# A nanobody against a nuclear transport factor 2 family protein

The starting design was a 119-residue nanobody set against a helical face of a nuclear transport factor 2 family protein from Hyphomicrobiales, possibly one domain of it. All structures and binding changes here are a computational model's predictions, not experimental observations.

Target: MNDVKILNAEELLLRSLELLPRDLDTWVALFAEDAVFELPYAGTFDAPTRRDGREAILGGMTWFMSLINDLKIGDVTVHTVAGRDAVVAEYAATGKMSANGRSFDQIYIVRVEARDGLIIHFTEYFDTLRFKNHLEG

Starting nanobody: QVQLVESGGGLVQAGGSLRLSCTASGRTFGNSVMAWFRQAPGKEREFLATVLWNDGYTYYMDSVKGRFTISRDKGKNTVYLQMDSLKPEDTAVYYCTAFVASSNQPLYWGQGTQVTVSS

Modelled complex:
């Protein structure tokens, strides 16, 4: 009989970073069915700043992953939020642009809130100028 | 596994229009992304526009926004690029691509179709 492990926000974040380069279907299953994914700065290049529910979240992340080969995430620092099942984390990513093989790099701050072993809110802050420059070449 | 066939390229005068088509092999791909890229002579390949297969969400690079429209027809497994107000600098080989979420693979690429815009 396999035990079902209830993951907290830190464990969910770390698992999400492990899964993202490898398995988007398993990655999105870490989210609650009605979870919210926010990208507050994405409007600076006319992309949606909010996606509601697993389907929309998966679609947006699938688009990101279509742009990048060999994604690697590192330099992870996690800060727990006292009294909440939530974390703030910092990490970096590297990879190669699918279009031309040029280097991709990015730095992130995220906030992840969990409930009952699932992510209910994921907020991602990233360097939008850096991202737009990578898209444009 | 996934095969992409582009059509609709050709010679057109500046200010004119063309519609490119790209048909994917076989089946509805569920969670996938279709996109168009181009490569002009002597330049690197550049991303132009994308459409998310399931919900139809689209994104355009600034260089083509307002002039080009990406769309898809799920019933025909086809993505389109409507190109209006064409300029000589739009001359390039245009490539259709697909990304399938369940794959840890690079994009699938079509063989490309030539678009030439004369002044």
């Amino acid at each position: 009989m396999n035990d079902v492990k209830i993951l907290n926000a830190e464990e969910l974040l770390l698992r999400s970073l492990e899964l993202l380069p490898r398995d988007l279907d398993t990655w999105v299953a870490l989210f609650a069915e009605d979870a919210v994914f926010e990208l507050p700065y994405a409007g600076t290049f006319d992309a949606p700043t909010r996606r509601d529910g697993r389907e929309a979240i998966l679609g947006g992340m699938t688009w990101f992953m279509s742009l990048i080969n060999d994604l690697k995430i590192g330099d992870v620092t996690v800060h727990t939020v006292a009294g909440r099942d939530a974390v703030v984390a910092e990490y970096a990513a590297t990879g190669k642009m699918s279009a031309n093989g040029r280097s991709f790099d990015q730095i992130y701050i995220v906030r992840v809130e969990a409930r009952d072993g699932l992510i209910i809110h994921f907020t991602e802050y990233f360097d939008t100028l850096r991202f737009k420059n990578h898209l444009e070449g | 596994q996934v095969q992409l066939v582009e059509s609709g390229g050709g010679l057109v005068q500046a200010g004119g229009s063309l519609r490119l088509s790209c048909t994917a092999s076989g089946r509805t791909f569920g969670n996938s992304v279709m996109a168009w890229f181009r490569q002009a002579p002597g330049k690197e390949r550049e991303f132009l526009a994308t459409v998310l297969w399931n919900d139809g969400y689209t994104y355009y690079m600034d260089s083509v926004k307002g002039r080009f429209t990406i769309s898809r027809d799920k019933g025909k497994n086809t993505v389109y690029l409507q190109m209006d107000s064409l300029k000589p600098e739009d001359t390039a080989v245009y490539y259709c691509t697909a990304f399938v979420a369940s794959s840890n693979q690079p994009l699938y690429w079509g063989q490309g179709t030539q678009v030439t815009v004369s002044s």

Numbering runs sequentially along each chain, without an antibody scheme. The nanobody lay across the target helix bearing T62, W63 and S66, which it held with V33 in CDR1, T50, L52 and Y59 in CDR2, and F99 and A101 in CDR3. Framework residues E44, D62 and K65 formed salt bridges with target R102, K132 and D46, respectively. Each variant was made from, and compared with, the best design up to then, the parent sequence.

## F99→T/S102→E

F99→T/S102→E gave a much poorer predicted binder. The CDR3 phenylalanine had covered target T62, M65 and S66, whereas threonine reached only S66. Glutamate also brought a negative charge near target D25. Lost packing and repulsion were both plausible costs.

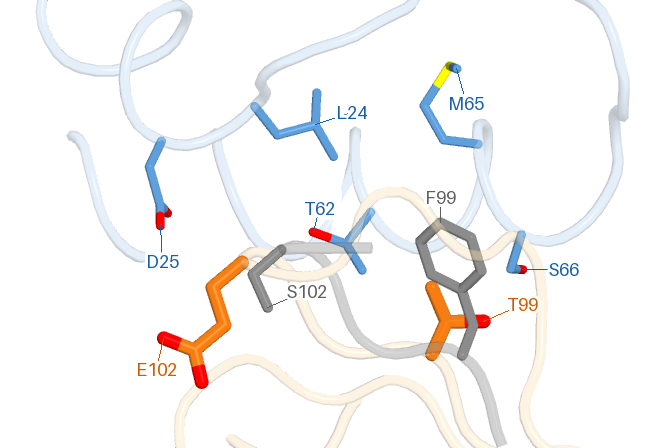
F99→T/S102→E near target D25, T62, M65 and S66, with old side chains gray, new ones orange and target residues blue. Dashes in these pictures mark polar contacts in a single prediction; the discussion ignores those that don't recur across predictions.

## T50→S/L52→F

T50→S/L52→F was predicted to be severely damaging, and the variant could not be placed reliably. Both original CDR2 residues had rested against target W63, and L52 also against G59. Serine may have removed useful packing, or phenylalanine may have been too bulky so near the helix.

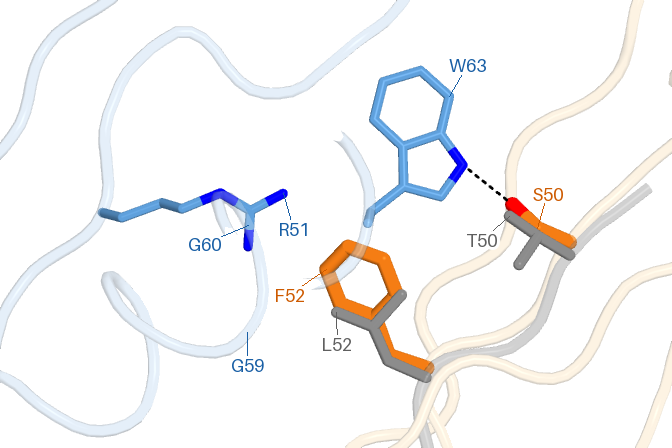
T50→S/L52→F beside target G59, G60 and W63.

## Y57→W/S102→G

Y57→W/S102→G came out ahead in the prediction and became the parent sequence. In CDR2, tyrosine had lain against target P48; the larger indole also reached A47 and W63, bridging loop and helix. Glycine, like serine, only grazed target D25. Broader aromatic packing was the visible gain, though glycine could have eased the CDR3 conformation.

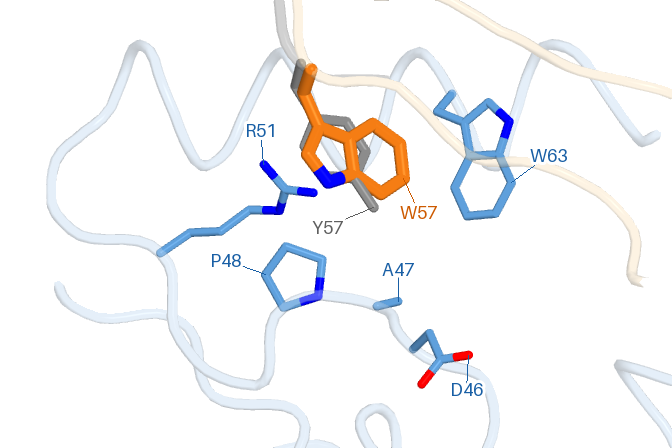
Y57→W with target A47, P48 and W63.

## S103→R/Q105→N

S103→R/Q105→N was computed to be favorable, and both swaps were carried forward. Neither CDR3 position had made lasting contact before. The shorter amide of N105 now hydrogen-bonded to the backbone of target L20, P21 and L24, while R103 brushed R22 and D23. Binder F99, A101 and N105 all settled against target L24, suggesting that the loop had gained a foothold.

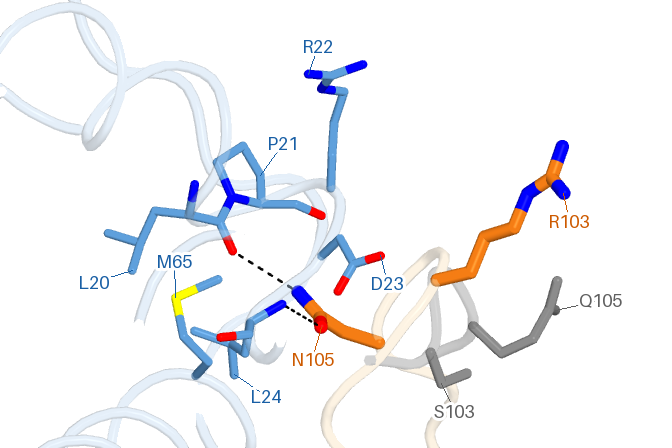
S103→R/Q105→N near target L20 through L24, with the old binder superposed on the new pose.

## Y59→D/N105→G

Y59→D/N105→G was expected to reduce affinity sharply, and no dependable binding arrangement emerged. Y59 had hydrogen-bonded to the target's F45 backbone and packed against F45, W63 and L135. Aspartate would put a charge in that hydrophobic patch, near target D46, while glycine removed the amide that had gripped the backbone around target P21.

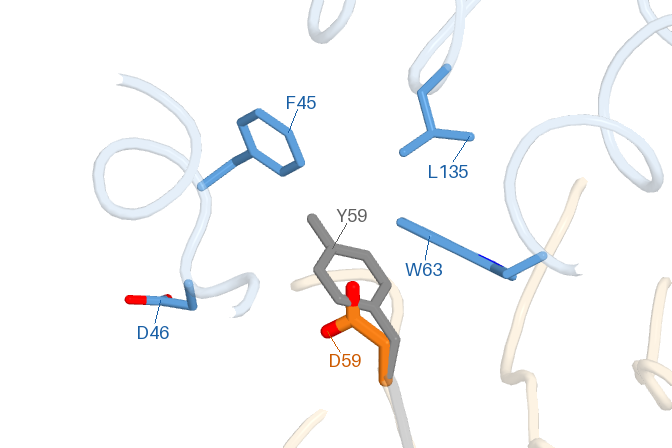
Y59→D near target F45, D46, W63 and L135, with the variant superposed on the earlier design's pose.

## A101→V/L107→V

A101→V/L107→V came out behind in the prediction. V101 kept alanine's contact with target L24 and added T62, but binder F99 lost L24. V107 gave up leucine's glancing contact with target S66, N69 and S98. Either branched side chain might have shifted CDR3.

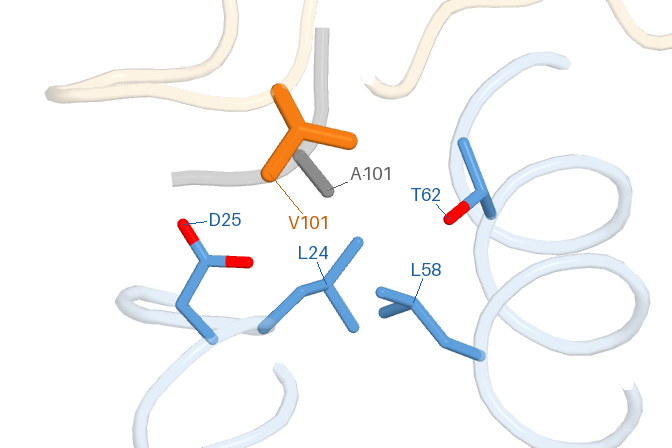
A101→V with target L24 and T62.

## L52→M/N105→S

L52→M/N105→S was predicted to be tolerated, without gain, so the parent sequence stood. Flexible methionine lay against target G59 as leucine had. Serine lost asparagine's backbone hydrogen bonds and its packing on target L24. Those bonds were apparently dispensable, or offset by new contacts such as binder R103 against target D23.

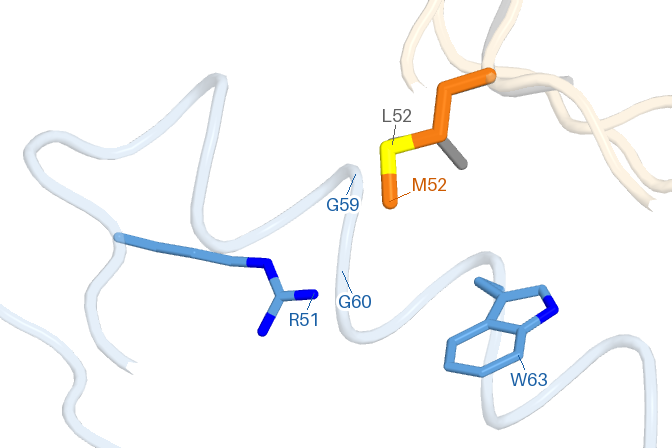
L52→M beside target G59 and W63.

## D55→G/N104→D

D55→G/N104→D was computed to be unfavorable. Position 55 in CDR2 stayed clear of the target, and D104 in CDR3 kept asparagine's main-chain hydrogen bond to target R22. The contacts did not explain the loss.

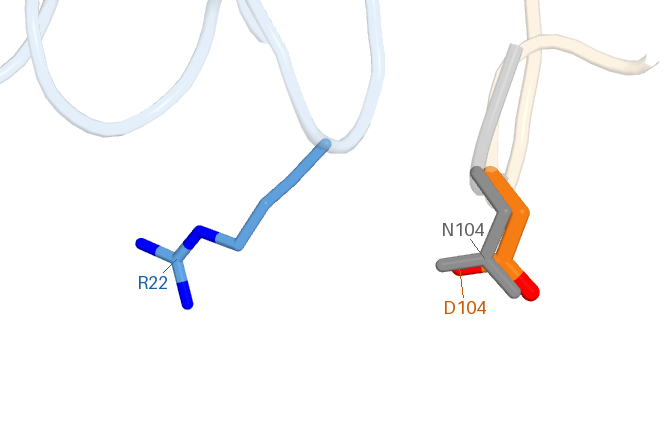
N104→D beside target R22.

## V33→A/N104→D

V33→A/N104→D yielded a better predicted binder and the next parent sequence. Valine had touched target T62, W63 and S66; alanine touched only T62. However, binder T50 gained a hydrogen bond to W63 and L52 regained its packing there, as though the smaller residue let CDR2 seat better. D104 again kept the main-chain bond to target R22. Its presence in the preceding variant pointed toward alanine as the helpful swap, without proving it.

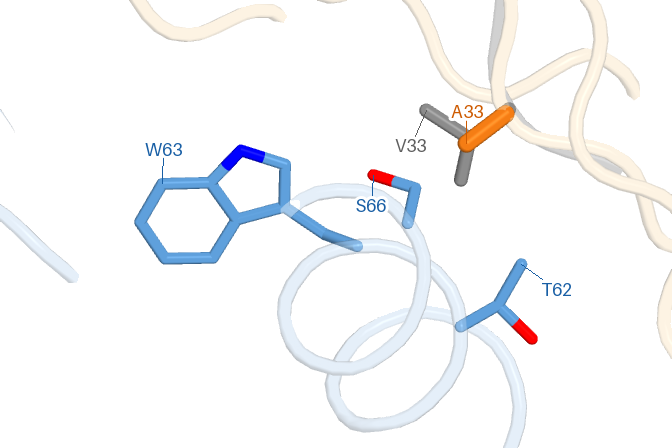
V33→A with target T62, W63 and S66.

## A33→V/N54→K

A33→V/N54→K was expected to reduce affinity. In CDR2, lysine turned a marginal contact with target E55 into a salt bridge. But valine pressed against target W63 again, and binder T50's hydrogen bond and L52's packing there disappeared. An exposed ion pair probably could not repay that disturbance.

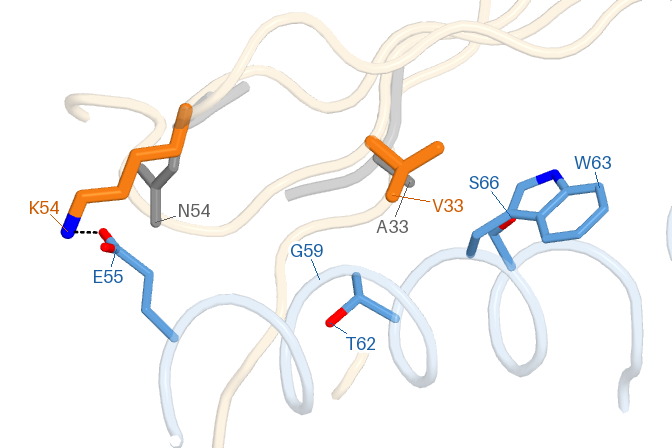
A33→V/N54→K with target E55, T62 and W63.

## W57→Y/G102→S

The double reversion W57→Y/G102→S fell far behind in the prediction. Tyrosine kept target P48 but lost W63, and binder T50's hydrogen bond went too. Serine skimmed target R22 through D25 just as glycine had, so the visible damage lay around W63.

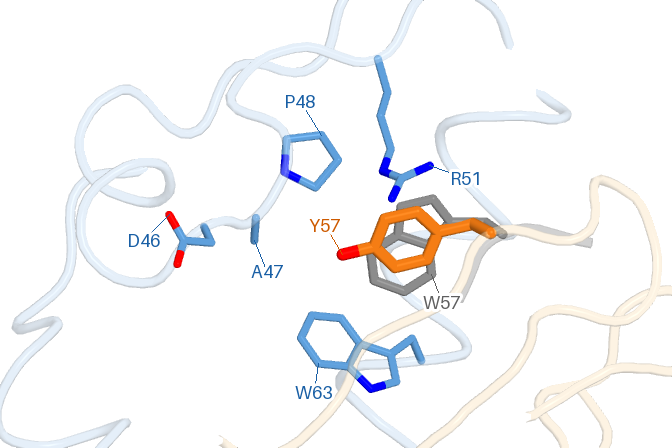
W57→Y with target P48 and W63.

## A33→V/W57→Y

A33→V/W57→Y was computed to be strongly unfavorable. Valine spread back onto target W63 and S66, and tyrosine this time touched both P48 and W63, as tryptophan had. Binder T50 still lost its hydrogen bond, and F99 left target L24. How the side chains fitted around W63 seemed to matter more than simply reaching it.

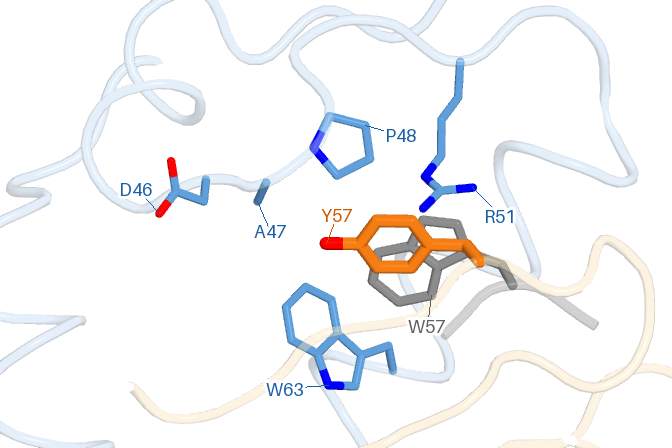
W57→Y near target A47, P48 and W63.

## Y59→F/L107→E

Y59→F/L107→E was predicted to be neutral and was not kept. Phenylalanine lost the hydrogen bond to the target's F45 backbone but preserved packing against F45 and W63. Glutamate traded leucine's faint contacts for a hydrogen bond to target N69. The ring at 59 probably mattered more than its hydroxyl, although the new bond could have masked a cost.

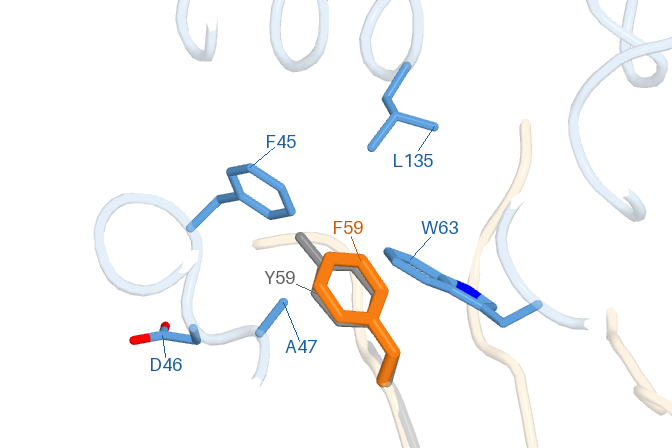
Y59→F with target F45 and W63.

## L52→V/L107→V

L52→V/L107→V made a poorer predicted binder. The shorter V52 kept target G59 but no longer reached W63, and binder T50 lost its hydrogen bond. V107 again lost leucine's light contacts. Weaker enclosure of W63 was a likely cause, though V107 had now appeared in two unfavorable variants.

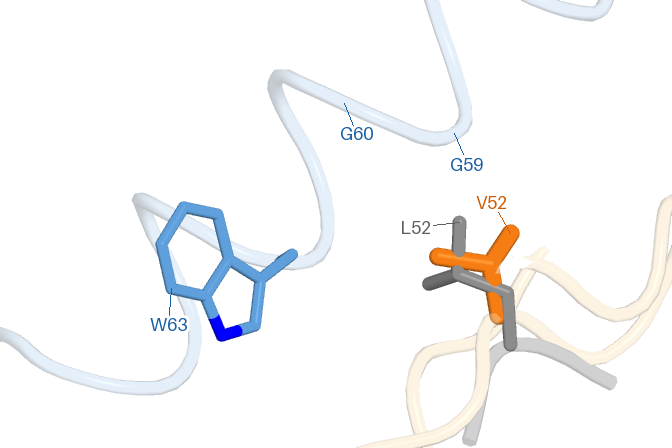
L52→V beside target G59 and W63.

## F99→Y/L107→S

F99→Y/L107→S came out level in the prediction, leaving the parent sequence in place. Tyrosine kept the aromatic cover over target T62, M65 and S66, though it lost L24. Serine made no persistent contact, suggesting that leucine's light touch at 107 contributed little.

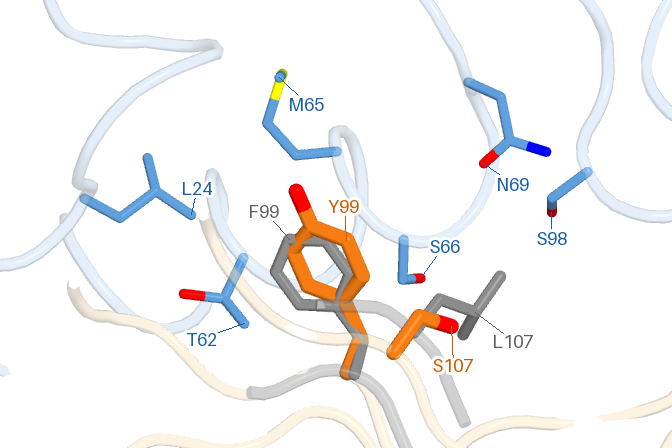
F99→Y/L107→S near target L24, T62, M65, S66 and N69.

## W57→F/G102→S

W57→F/G102→S was predicted to be damaging. Phenylalanine retained target P48 and W63, and serine matched glycine's slight contacts, yet binder T50's hydrogen bond and D104's bond to target R22 were lost. The penalty was milder than with tyrosine at 57 and the same serine, perhaps because phenylalanine still reached W63.

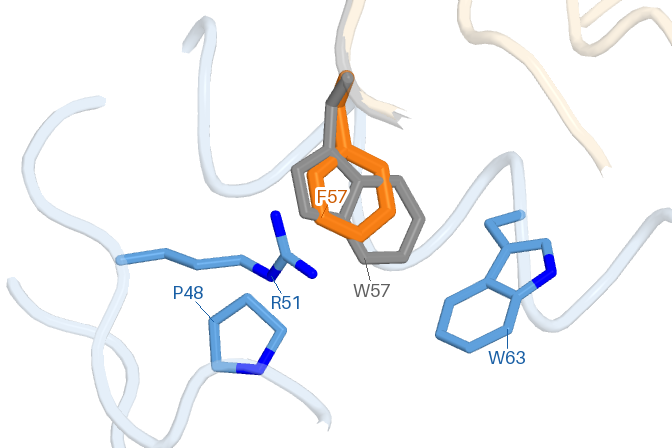
W57→F with target P48 and W63.

## N31→P/L107→G

N31→P/L107→G was expected to reduce affinity greatly, and the model found no convincing placement. N31 had rested against target L58, while L107 had been peripheral. Proline could have distorted CDR1, or glycine could have loosened the base of CDR3.

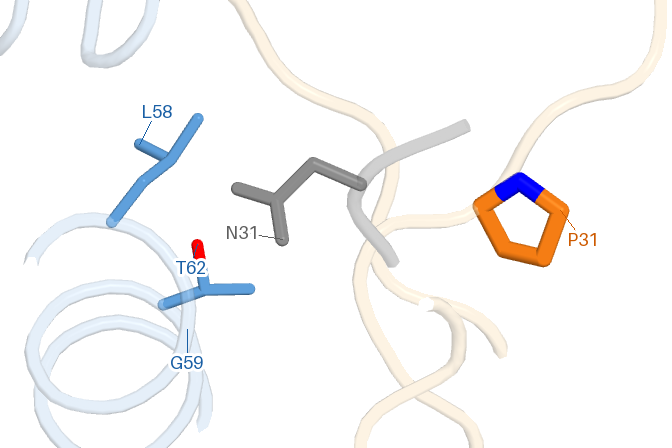
N31→P near target L58, G59 and T62, with the variant superposed on the earlier design's pose.

## A101→P/N105→M

A101→P/N105→M was predicted to be tolerated but brought no advantage. Proline kept alanine's contact with target L24 and added T62. Methionine replaced asparagine's hydrogen bonds with packing along target P21 through L24, suggesting that this edge accepted nonpolar contact as well.

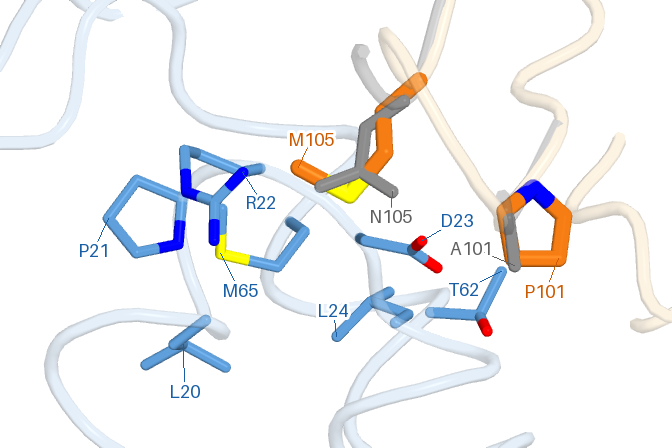
A101→P/N105→M with target P21 through L24 and T62.

## The final design

The best design carried V33→A/Y57→W/S102→G/S103→R/N104→D/Q105→N. It was a far better predicted binder than the start, with a confidently modelled interface.

Final nanobody: QVQLVESGGGLVQAGGSLRLSCTASGRTFGNSAMAWFRQAPGKEREFLATVLWNDGWTYYMDSVKGRFTISRDKGKNTVYLQMDSLKPEDTAVYYCTAFVAGRDNPLYWGQGTQVTVSS

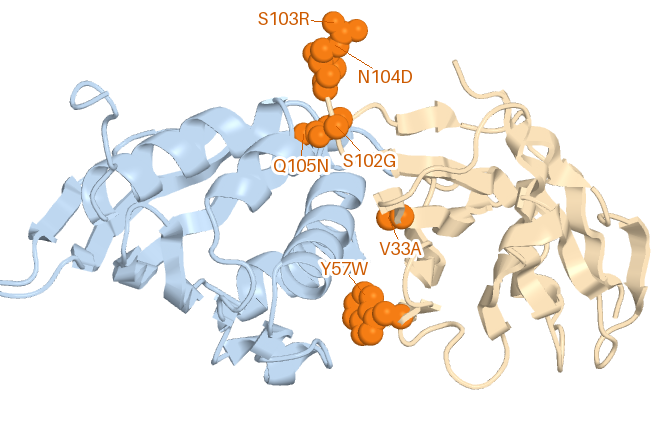
The whole final complex, with the target pale blue, the binder pale orange and side chains that differ from the start as orange spheres.

## What this target wants

The predictions favored a close fit around target W63: small alanine at binder position 33, threonine at 50, leucine at 52 and tryptophan at 57. Every variant that kept its pose but lost T50's hydrogen bond to W63 fell behind. They also favored aromatic rings at binder positions 59, against target F45 and W63, and 99, over T62, M65 and S66. Phenylalanine and tyrosine both served.

At the edge formed by target L20 through D25, the favored CDR3 had G102, R103, D104 and N105, although serine or methionine could stand in at 105. Throughout the run, framework E44 and K65 were left unchanged, and they still paired with target R102 and D46 in the final model.

The predictions argued against valine at binder position 33, smaller rings at 57, short or bulky replacements at 52, loss of the ring at 59 or 99, proline at 31, and valine or glycine at 107. Since swaps came in pairs, these preferences are inferences, firmest where several variants agreed.